# Fitting a minibinder to archaeal Endonuclease V

This site on archaeal Endonuclease V poses a problem of mixed chemistry. Aromatic and aliphatic side chains, many on loops, lie among charged and polar groups. A binder has to cover the oily surfaces while giving the polar groups either a partner or access to water.

Our starting minibinder has 63 residues and three helices. All structures and outcomes here are computed predictions, untested by experiment.

Target sequence: MNDSFETLEHIGGVDASYRDRHAYGSCVVLNRAMDVLEVATSMTKVTFPYIPTFFSYHEFPVVKEAVQKVKTRIDLLFVDGNGLIHPRLGFASHLGIAVDLPTIGVAKNLLCGNLPRKPKEVGETQPVRLNDEVVGYAAKTYKTANPIYISPGHRISLDSARRITFDFCEYKLPEPIRNAHKESKRLRSHSM

Starting binder: MKKRLTPDEMKKIAEILDKFFEKHPNSNPKEALQDLVSDFEKLAKASNSELVKELLEEIKKAL

The two are predicted to dock like this:
């Protein structure tokens, strides 16, 4: 998988949650200085059964809608979910294909693959292998936090996914994801 | 050794899912799921992928 983006000036982040048959999605857009330029949100009632293989299946439509509501050009999208660290089609890969944007998947837990040891030092990464291929990295991004798991979703290389993720981490998570998470929680809390 | 989905297979799966979400999640869930099964059956035959076949079986269990 190769890089396919011309600039890196507007970086998006998405998050979603599901509660009581409702899905809540958010998309935020940041500049390189980490200023929030735009926020879009969406909510819908989910009326079809859950299919376990599609872990984020109930959340996909609202996240796609949130991204499509954004007016600011997005050069790359951070997704709370996996790209290539997935047995089939990760949420970050699915979303990236559907909106045709470069995507990086970031997860808090290892879903699948082989990781012989975790990274210890801030800045350290360890490869995650699936069927003897590197599909992503476990990354130590903050001194007091457990590692995150970085994988390419769409239109981005392994090396760029790793490097760019570190560029946007002030704490454990990339700032675009941290901001998107705050917005999806606010939306869910107000939709009582 | 299990194969990973190819980029072409991922694109075709995403297109099938986009069609599914666009048409039917709010109008007739059973009919929408049957259309999804049909689309994945065609993909499984064309690709001969064990991963696509496994995905198809999981979808059928939701019916």
């Amino acid at each position: 998988m190769n890089d396919s983006f011309e600039t890196l000036e507007h970086i998006g982040g998405v998050d979603a949650s599901y509660r009581d048959r409702h899905a809540y999605g958010s998309c935020v857009v940041l500049n390189r200085a980490m200023d929030v330029l735009e926020v879009a949100t969406s909510m819908t009632k989910v009326t079809f059964p859950y299919i376990p293989t599609f872990f984020s299946y109930h959340e996909f439509p609202v996240v796609k809608e949130a991204v499509q509501k954004v007016k600011t050009r997005i050069d790359l999208l951070f997704v709370d979910g996996n790209g290539l660290i997935h047995p089939r089609l990760g949420f970050a890969s699915h979303l990236g294909i559907a909106v045709d944007l470069p995507t990086i998947g970031v997860a808090k837990n290892l879903l699948c693959g082989n990781l012989p040891r975790k990274p210890k030092e801030v800045g350290e990464t360890q490869p995650v292998r699936l069927n003897d291929e590197v599909v992503g990295y476990a990354a130590k991004t903050y001194k007091t936090a457990n590692p995150i798991y970085i994988s390419p979703g769409h239109r981005i290389s392994l090396d760029s996914a790793r490097r760019i993720t570190f560029d946007f981490c002030e704490y454990k998570l990339p700032e675009p994801i941290r901001n998107a998470h705050k917005e999806s929680k606010r939306l869910r809390s107000h939709s009582m | 050794m299990k194969k990973r989905l190819t980029p072409d297979e991922m694109k075709k799966i995403a297109e099938i899912l986009d069609k599914f979400f666009e048409k039917h999640p709010n109008s007739n869930p059973k009919e929408a799921l049957q259309d999804l099964v049909s689309d994945f059956e065609k993909l499984a035959k064309a690709s001969n992928s064990e991963l696509v076949k496994e995905l198809l079986e999981e979808i059928k269990k939701a019916l």

Each step makes substitutions in the baseline, the best binder so far, and is judged against it.

## 1. Leu5Phe + Phe20His + Leu36Met

Leu5, in the binder's opening loop, rests against target Arg88 and Leu89. Phe20 in helix 1 meets target Phe48, while Leu36 in helix 2 has no steady partner. Adding these substitutions should make binding weaker. The variant cannot be placed reliably, so contacts cannot identify the cause. The baseline stays.

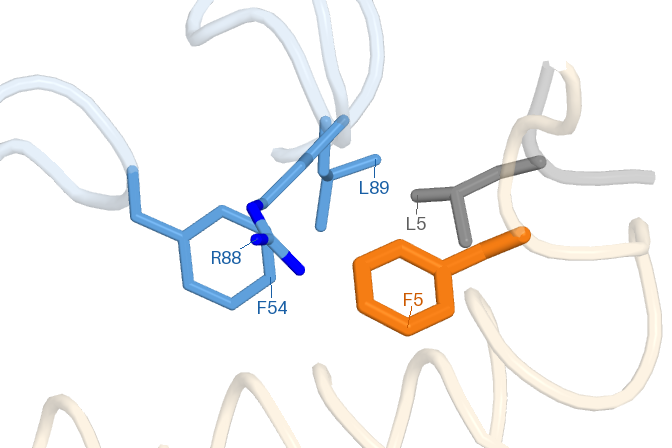
Leu5Phe near target Phe54, Arg88 and Leu89, with the old side chain gray, the new one orange and target residues blue. These views use one predicted model apiece and draw its polar contacts as dashes; only those that persist from model to model count as bonds in the text.

## 2. Leu5Glu

Here only Leu5, the neighbor of target Arg88 and Leu89, changes. The predicted outcome is a large loss, with no dependable bound structure. Although glutamate could in principle pair with arginine, this position probably needs leucine's nonpolar packing.

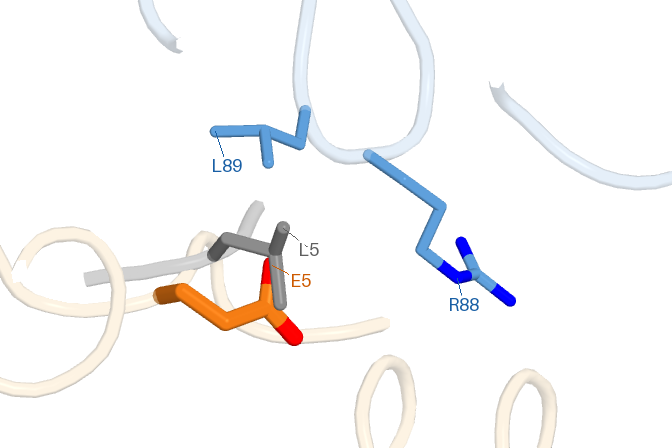
Leu5Glu beside target Arg88 and Leu89.

## 3. Phe40Tyr + Glu54Leu

Binder Phe40 in helix 2 touches target Phe54, and binder Glu54 in helix 3 forms a salt bridge with target Arg88. The pair is expected to leave the binder holding less tightly. Its placement is uncertain, but removing a charge partner or burying a new hydroxyl could each be costly.

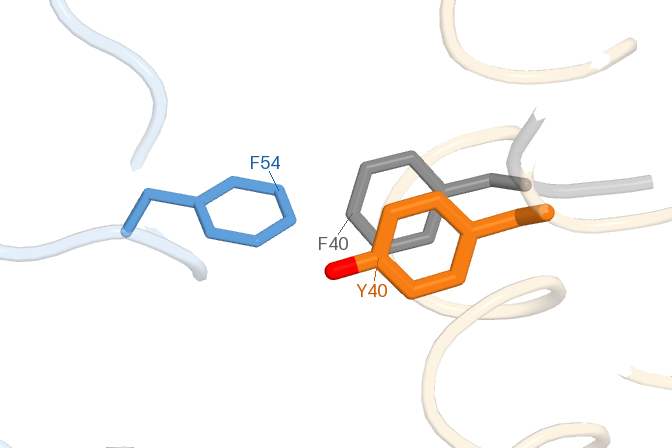
Phe40Tyr beside target Phe54.

## 4. Pro25Ala + Leu55Tyr

Pro25, in the loop after helix 1, contacts target Phe48, while Leu55 in helix 3 lies against target Phe54 and Arg88. The predicted call is little change, so neither is kept.

Tyr55 retains both partners, Ala25 makes a backbone hydrogen bond to target Thr47, and binder Pro29 picks up target Pro49. These gains may be offset by the loss of binder Glu54's salt bridge to target Arg88 and binder Glu58's hydrogen bond to target Thr53.

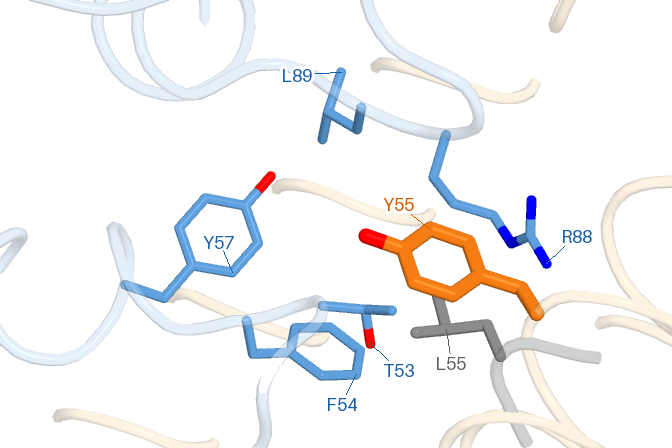
Leu55Tyr among target Phe54, Tyr57 and Arg88.

## 5. Ala62Phe

Ala62, near the end of helix 3, touches target Ile51. Adding phenylalanine should make binding about the same. The ring keeps that contact, but binder Phe21 loses target Phe48 and binder Leu33 loses target Pro49. The bulk seems tolerated without net benefit, and alanine stays.

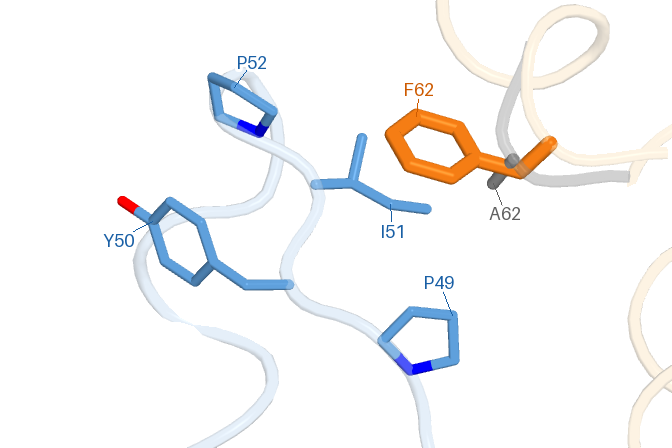
Ala62Phe near target Tyr50, Ile51 and Pro52.

## 6. Ala14Gln + Ile59Met

Ala14 in helix 1 sits against target Ile97, and Ile59 in helix 3 grazes target Ile51 and Phe54. The computed outcome is a large loss. No trustworthy complex emerges. Glutamine may crowd a space suited to alanine, though its effect cannot be separated from methionine's.

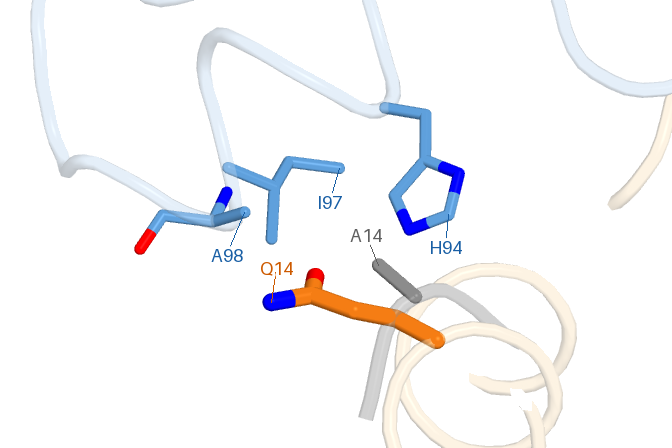
Ala14Gln beside target His94, Ile97 and Ala98.

## 7. Leu55Phe + Ile59Tyr

Both positions lie on helix 3, where Leu55 contacts target Phe54 and Arg88 and Ile59 only brushes the surface. The pair is predicted to leave the binder less tightly bound. The geometry is unresolved, but two aromatic rings one turn apart may be hard to accommodate.

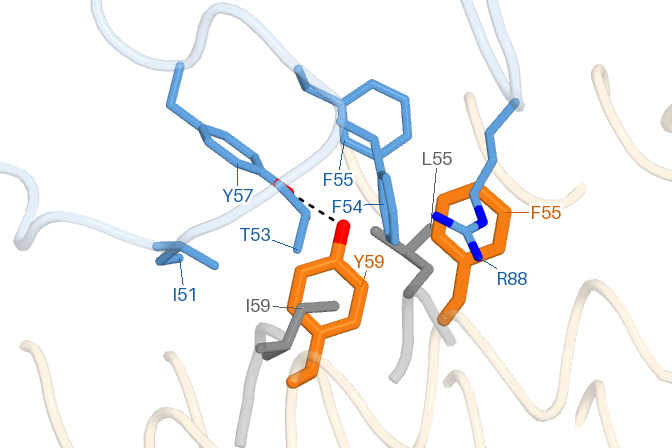
Leu55Phe + Ile59Tyr near target Phe54, Phe55 and Arg88.

## 8. Ile13Met + Phe20Ile

On helix 1, Ile13 meets target Leu89 and Phe20 meets target Phe48. The predicted call is reduced binding, without a reliable structure to inspect. Both replacements remain hydrophobic, which suggests that shape matters at one or both positions.

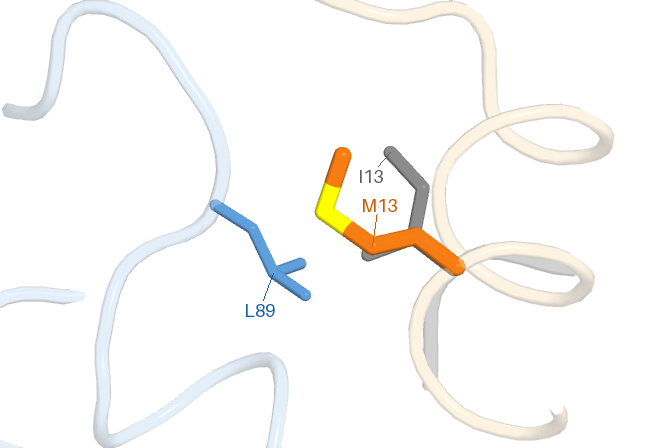
Ile13Met beside target Leu89.

## 9. Asn26Asp

Asn26, in the loop after helix 1, hydrogen-bonds to target Thr47. Introducing aspartate should make little difference to binding. The new residue has no lasting target contact, so the original bond probably contributes little. The baseline is unchanged.

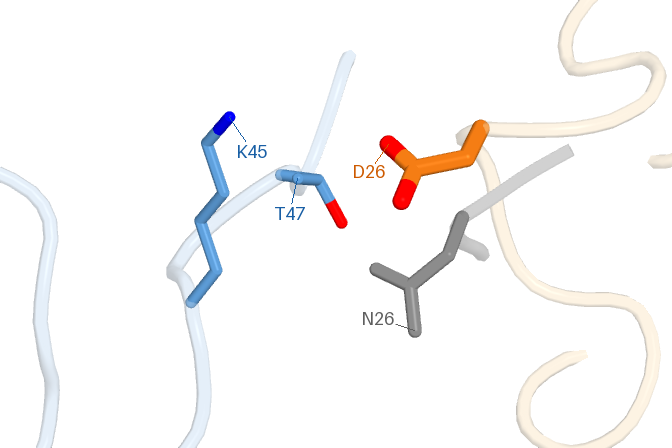
Asn26Asp near target Lys45 and Thr47.

## 10. Arg4Asp + Ala62Asp

Arg4 in the opening loop lies across target Leu130 and Val135 and pairs with target Glu133. Ala62 touches target Ile51. The predicted result is a large loss, and the binder's position becomes uncertain. Asp4 could repel target Glu133, while Asp62 would put charge against a nonpolar patch. Either or both may be responsible.

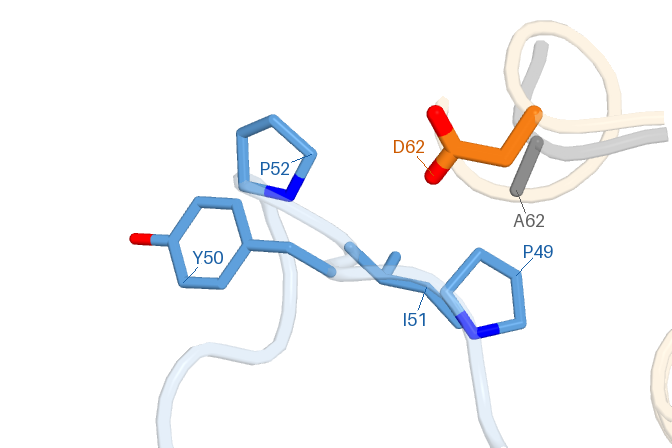
Ala62Asp near target Tyr50, Ile51 and Pro52.

## 11. Leu33Phe

Leu33 in helix 2 contacts target Pro49. Phenylalanine is expected to leave the binder holding about as tightly, and is not kept. It reaches target Phe48 as well as Pro49, a reminder that extra contact need not improve a design.

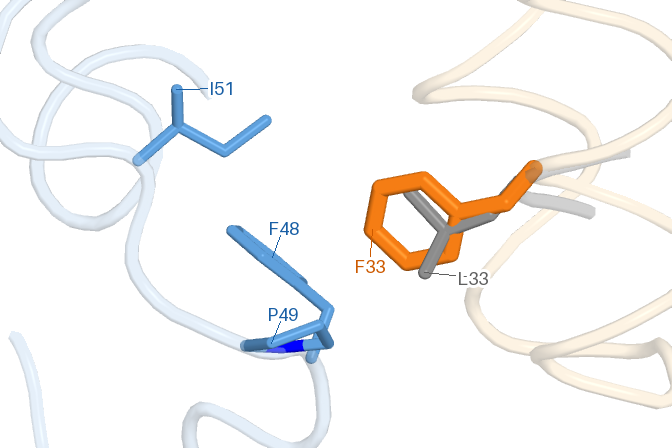
Leu33Phe beside target Phe48, Pro49 and Ile51.

## 12. Lys11Met

Lys11 in helix 1 only skims target Ile97. The predicted call is essentially unchanged binding, so lysine stays. Methionine settles against that isoleucine, but the contact may be too peripheral to matter.

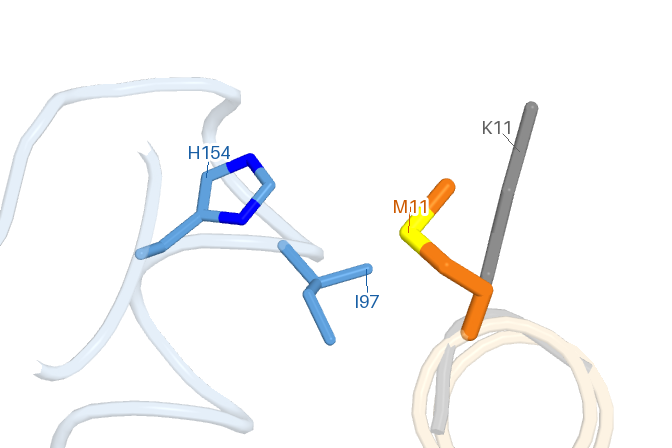
Lys11Met near target Ile97 and His154.

## 13. Ala14Glu + Glu54Ala

Binder Ala14 touches target Ile97, and binder Glu54 pairs with target Arg88. Adding these substitutions should make binding much weaker. No convincing arrangement is found. Crowding at position 14 would fit step 6, and losing the salt bridge would fit step 3, but neither is tested alone.

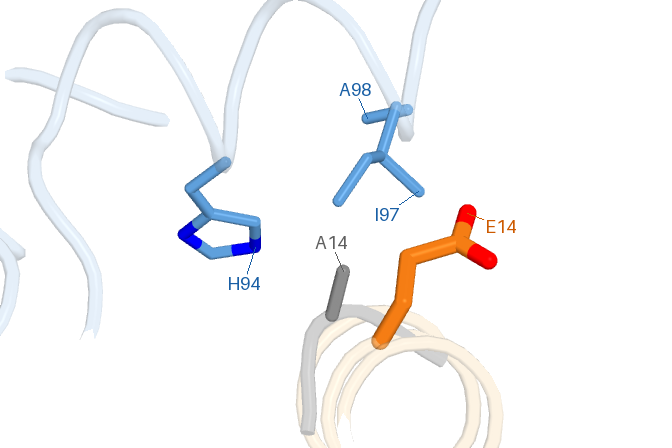
Ala14Glu beside target His94, Ile97 and Ala98.

## 14. Asp18Thr

Asp18 in helix 1 forms a salt bridge with target Lys64. The predicted outcome is a large gain, and this variant becomes the baseline.

Thr18 rests against target Phe60 and hydrogen-bonds to target His94. The backbone of binder Ala14 also gains a hydrogen bond to that histidine, while binder Leu33 loses target Pro49. Threonine offers a methyl group for packing and a hydroxyl for bonding, and is easier to remove from water than a carboxylate. That probably suits this partly aromatic spot better than a charge does.

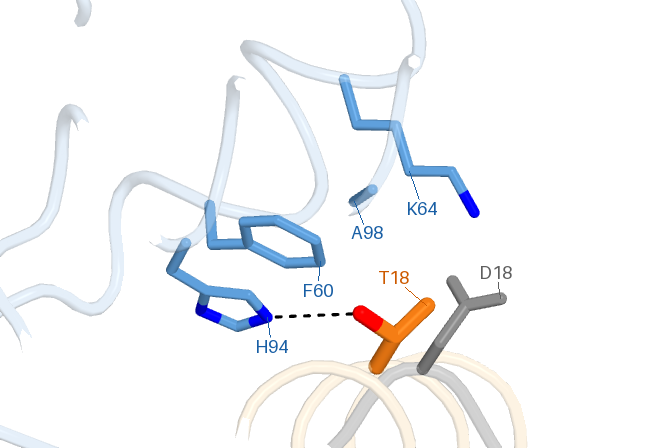
Asp18Thr among target Phe60, Lys64 and His94.

## 15. Lys2Gln + Leu51Ile

In the new baseline, Lys2 of the opening loop leans on target Asn131, and Leu51 in helix 3 scarcely reaches target Arg88. The pair is predicted to leave the binder more tightly bound, and both are carried forward.

Gln2 makes a backbone hydrogen bond to target Asn131, and Ile51 sits against target Arg88. Isoleucine's different branching may fit the arginine better, though the loop substitution could equally supply the gain.

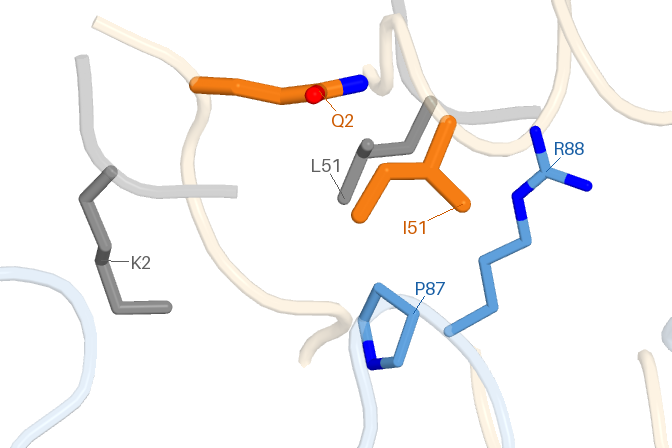
Lys2Gln + Leu51Ile with target Pro87 and Arg88, the old binder overlaid on the new pose.

## 16. Glu58Val + Ile59Met

On helix 3, Glu58 touches target Phe54 and forms a salt bridge with target Arg88, while Ile59 now contacts target Phe55. The predicted call is reduced binding, so the baseline stands.

Val58 only grazes target Thr53, and Met59 has no stable partner. Binder Phe20 gains contact with target Phe48, apparently too little to replace the lost charge pairing and packing.

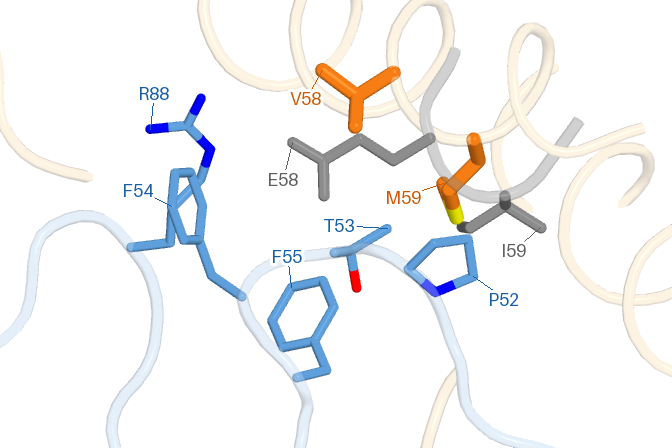
Glu58Val + Ile59Met near target Thr53, Phe54, Phe55 and Arg88.

## 17. Glu15Asn + Glu22Asp + Ile59Tyr

On helix 1, Glu15 lacks a steady contact and Glu22 pairs with target Lys64. Ile59 meets target Phe55. Adding all three substitutions should make binding tighter, and they enter the baseline.

Asn15 brushes target Ile97, Asp22 preserves the salt bridge, and Tyr59 lies against target Phe55. Binder Met1 gains target Asn131, while binder Leu55 loses target Phe54. Aromatic packing by Tyr59 may help, but it is not isolated. The same tyrosine accompanies a predicted loss in step 7, so any benefit may depend on its surroundings.

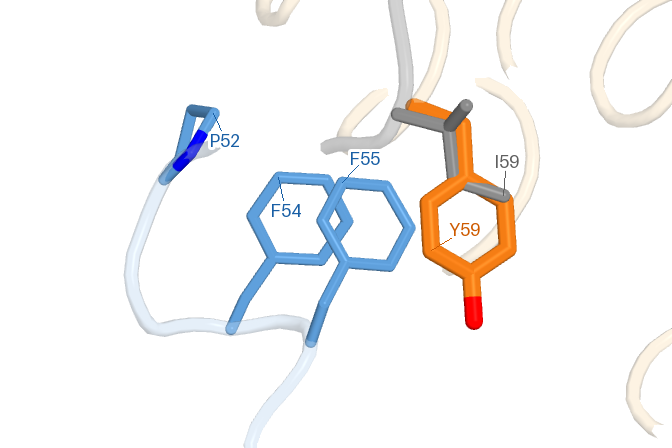
Ile59Tyr beside target Pro52, Phe54 and Phe55.

## 18. Met1His + Lys3Pro + Ala62Phe

In the opening loop, Met1 contacts target Asn131 and Lys3 just reaches it. Ala62 now skims target Phe54. The predicted outcome is a wash, and none is kept.

His1 retains its partner, Pro3 grazes target Pro87 and Asn131, and Phe62 meets target Tyr50 and Pro52. Binder Lys11 and Leu17 gain target Ile97 and Phe55, respectively. The contacts do not explain why this added packing brings no benefit.

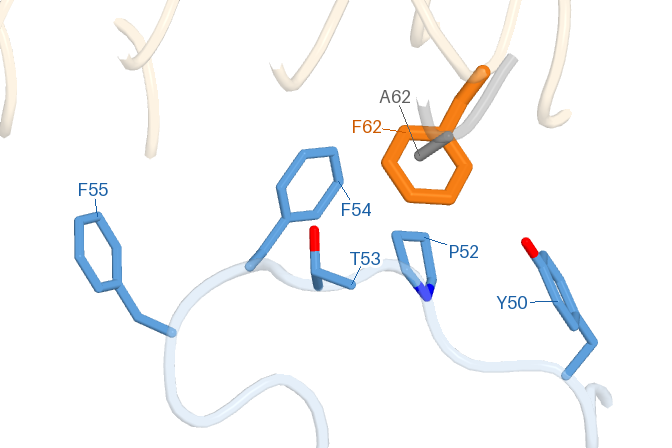
Ala62Phe near target Tyr50, Pro52 and Phe54.

## What this target wants from a binder

The best design comes from step 17 and is predicted to bind far better than the start. It carries Lys2Gln + Glu15Asn + Asp18Thr + Glu22Asp + Leu51Ile + Ile59Tyr.

Final binder: MQKRLTPDEMKKIANILTKFFDKHPNSNPKEALQDLVSDFEKLAKASNSEIVKELLEEYKKAL

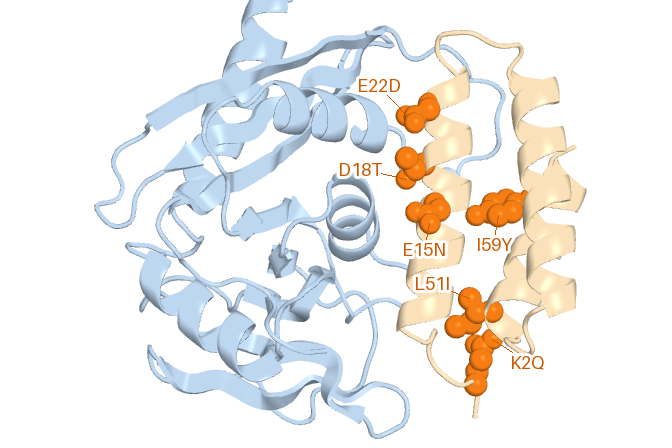
The final complex, with the target pale blue, the binder pale orange and side chains that differ from the start as orange spheres.

On helix 1, the predictions favor threonine at position 18, facing target Phe60 and His94. This is the only gain traced to a single substitution. Around it, the binder's small Ala14, aliphatic Leu17 and aromatic Phe21 also meet target His94, while Asp22 supplies a charge partner for target Lys64.

Around target Arg88 and Leu89, the favored design combines nonpolar binder residues at 5, 10, 13, 51 and 55 with glutamates at 54 and 58 that pair with the arginine. Binder Arg4 complements target Glu133, Gln2 makes a backbone hydrogen bond to target Asn131, and Tyr59 covers target Phe55.

The predictions argue most directly against an acid at binder position 5. Combined substitutions also caution against enlarging Ala14, removing either glutamate, or placing acids at 4 and 62 together. Extra hydrophobic bulk at 33 or 62 appears tolerated but brings no predicted advantage.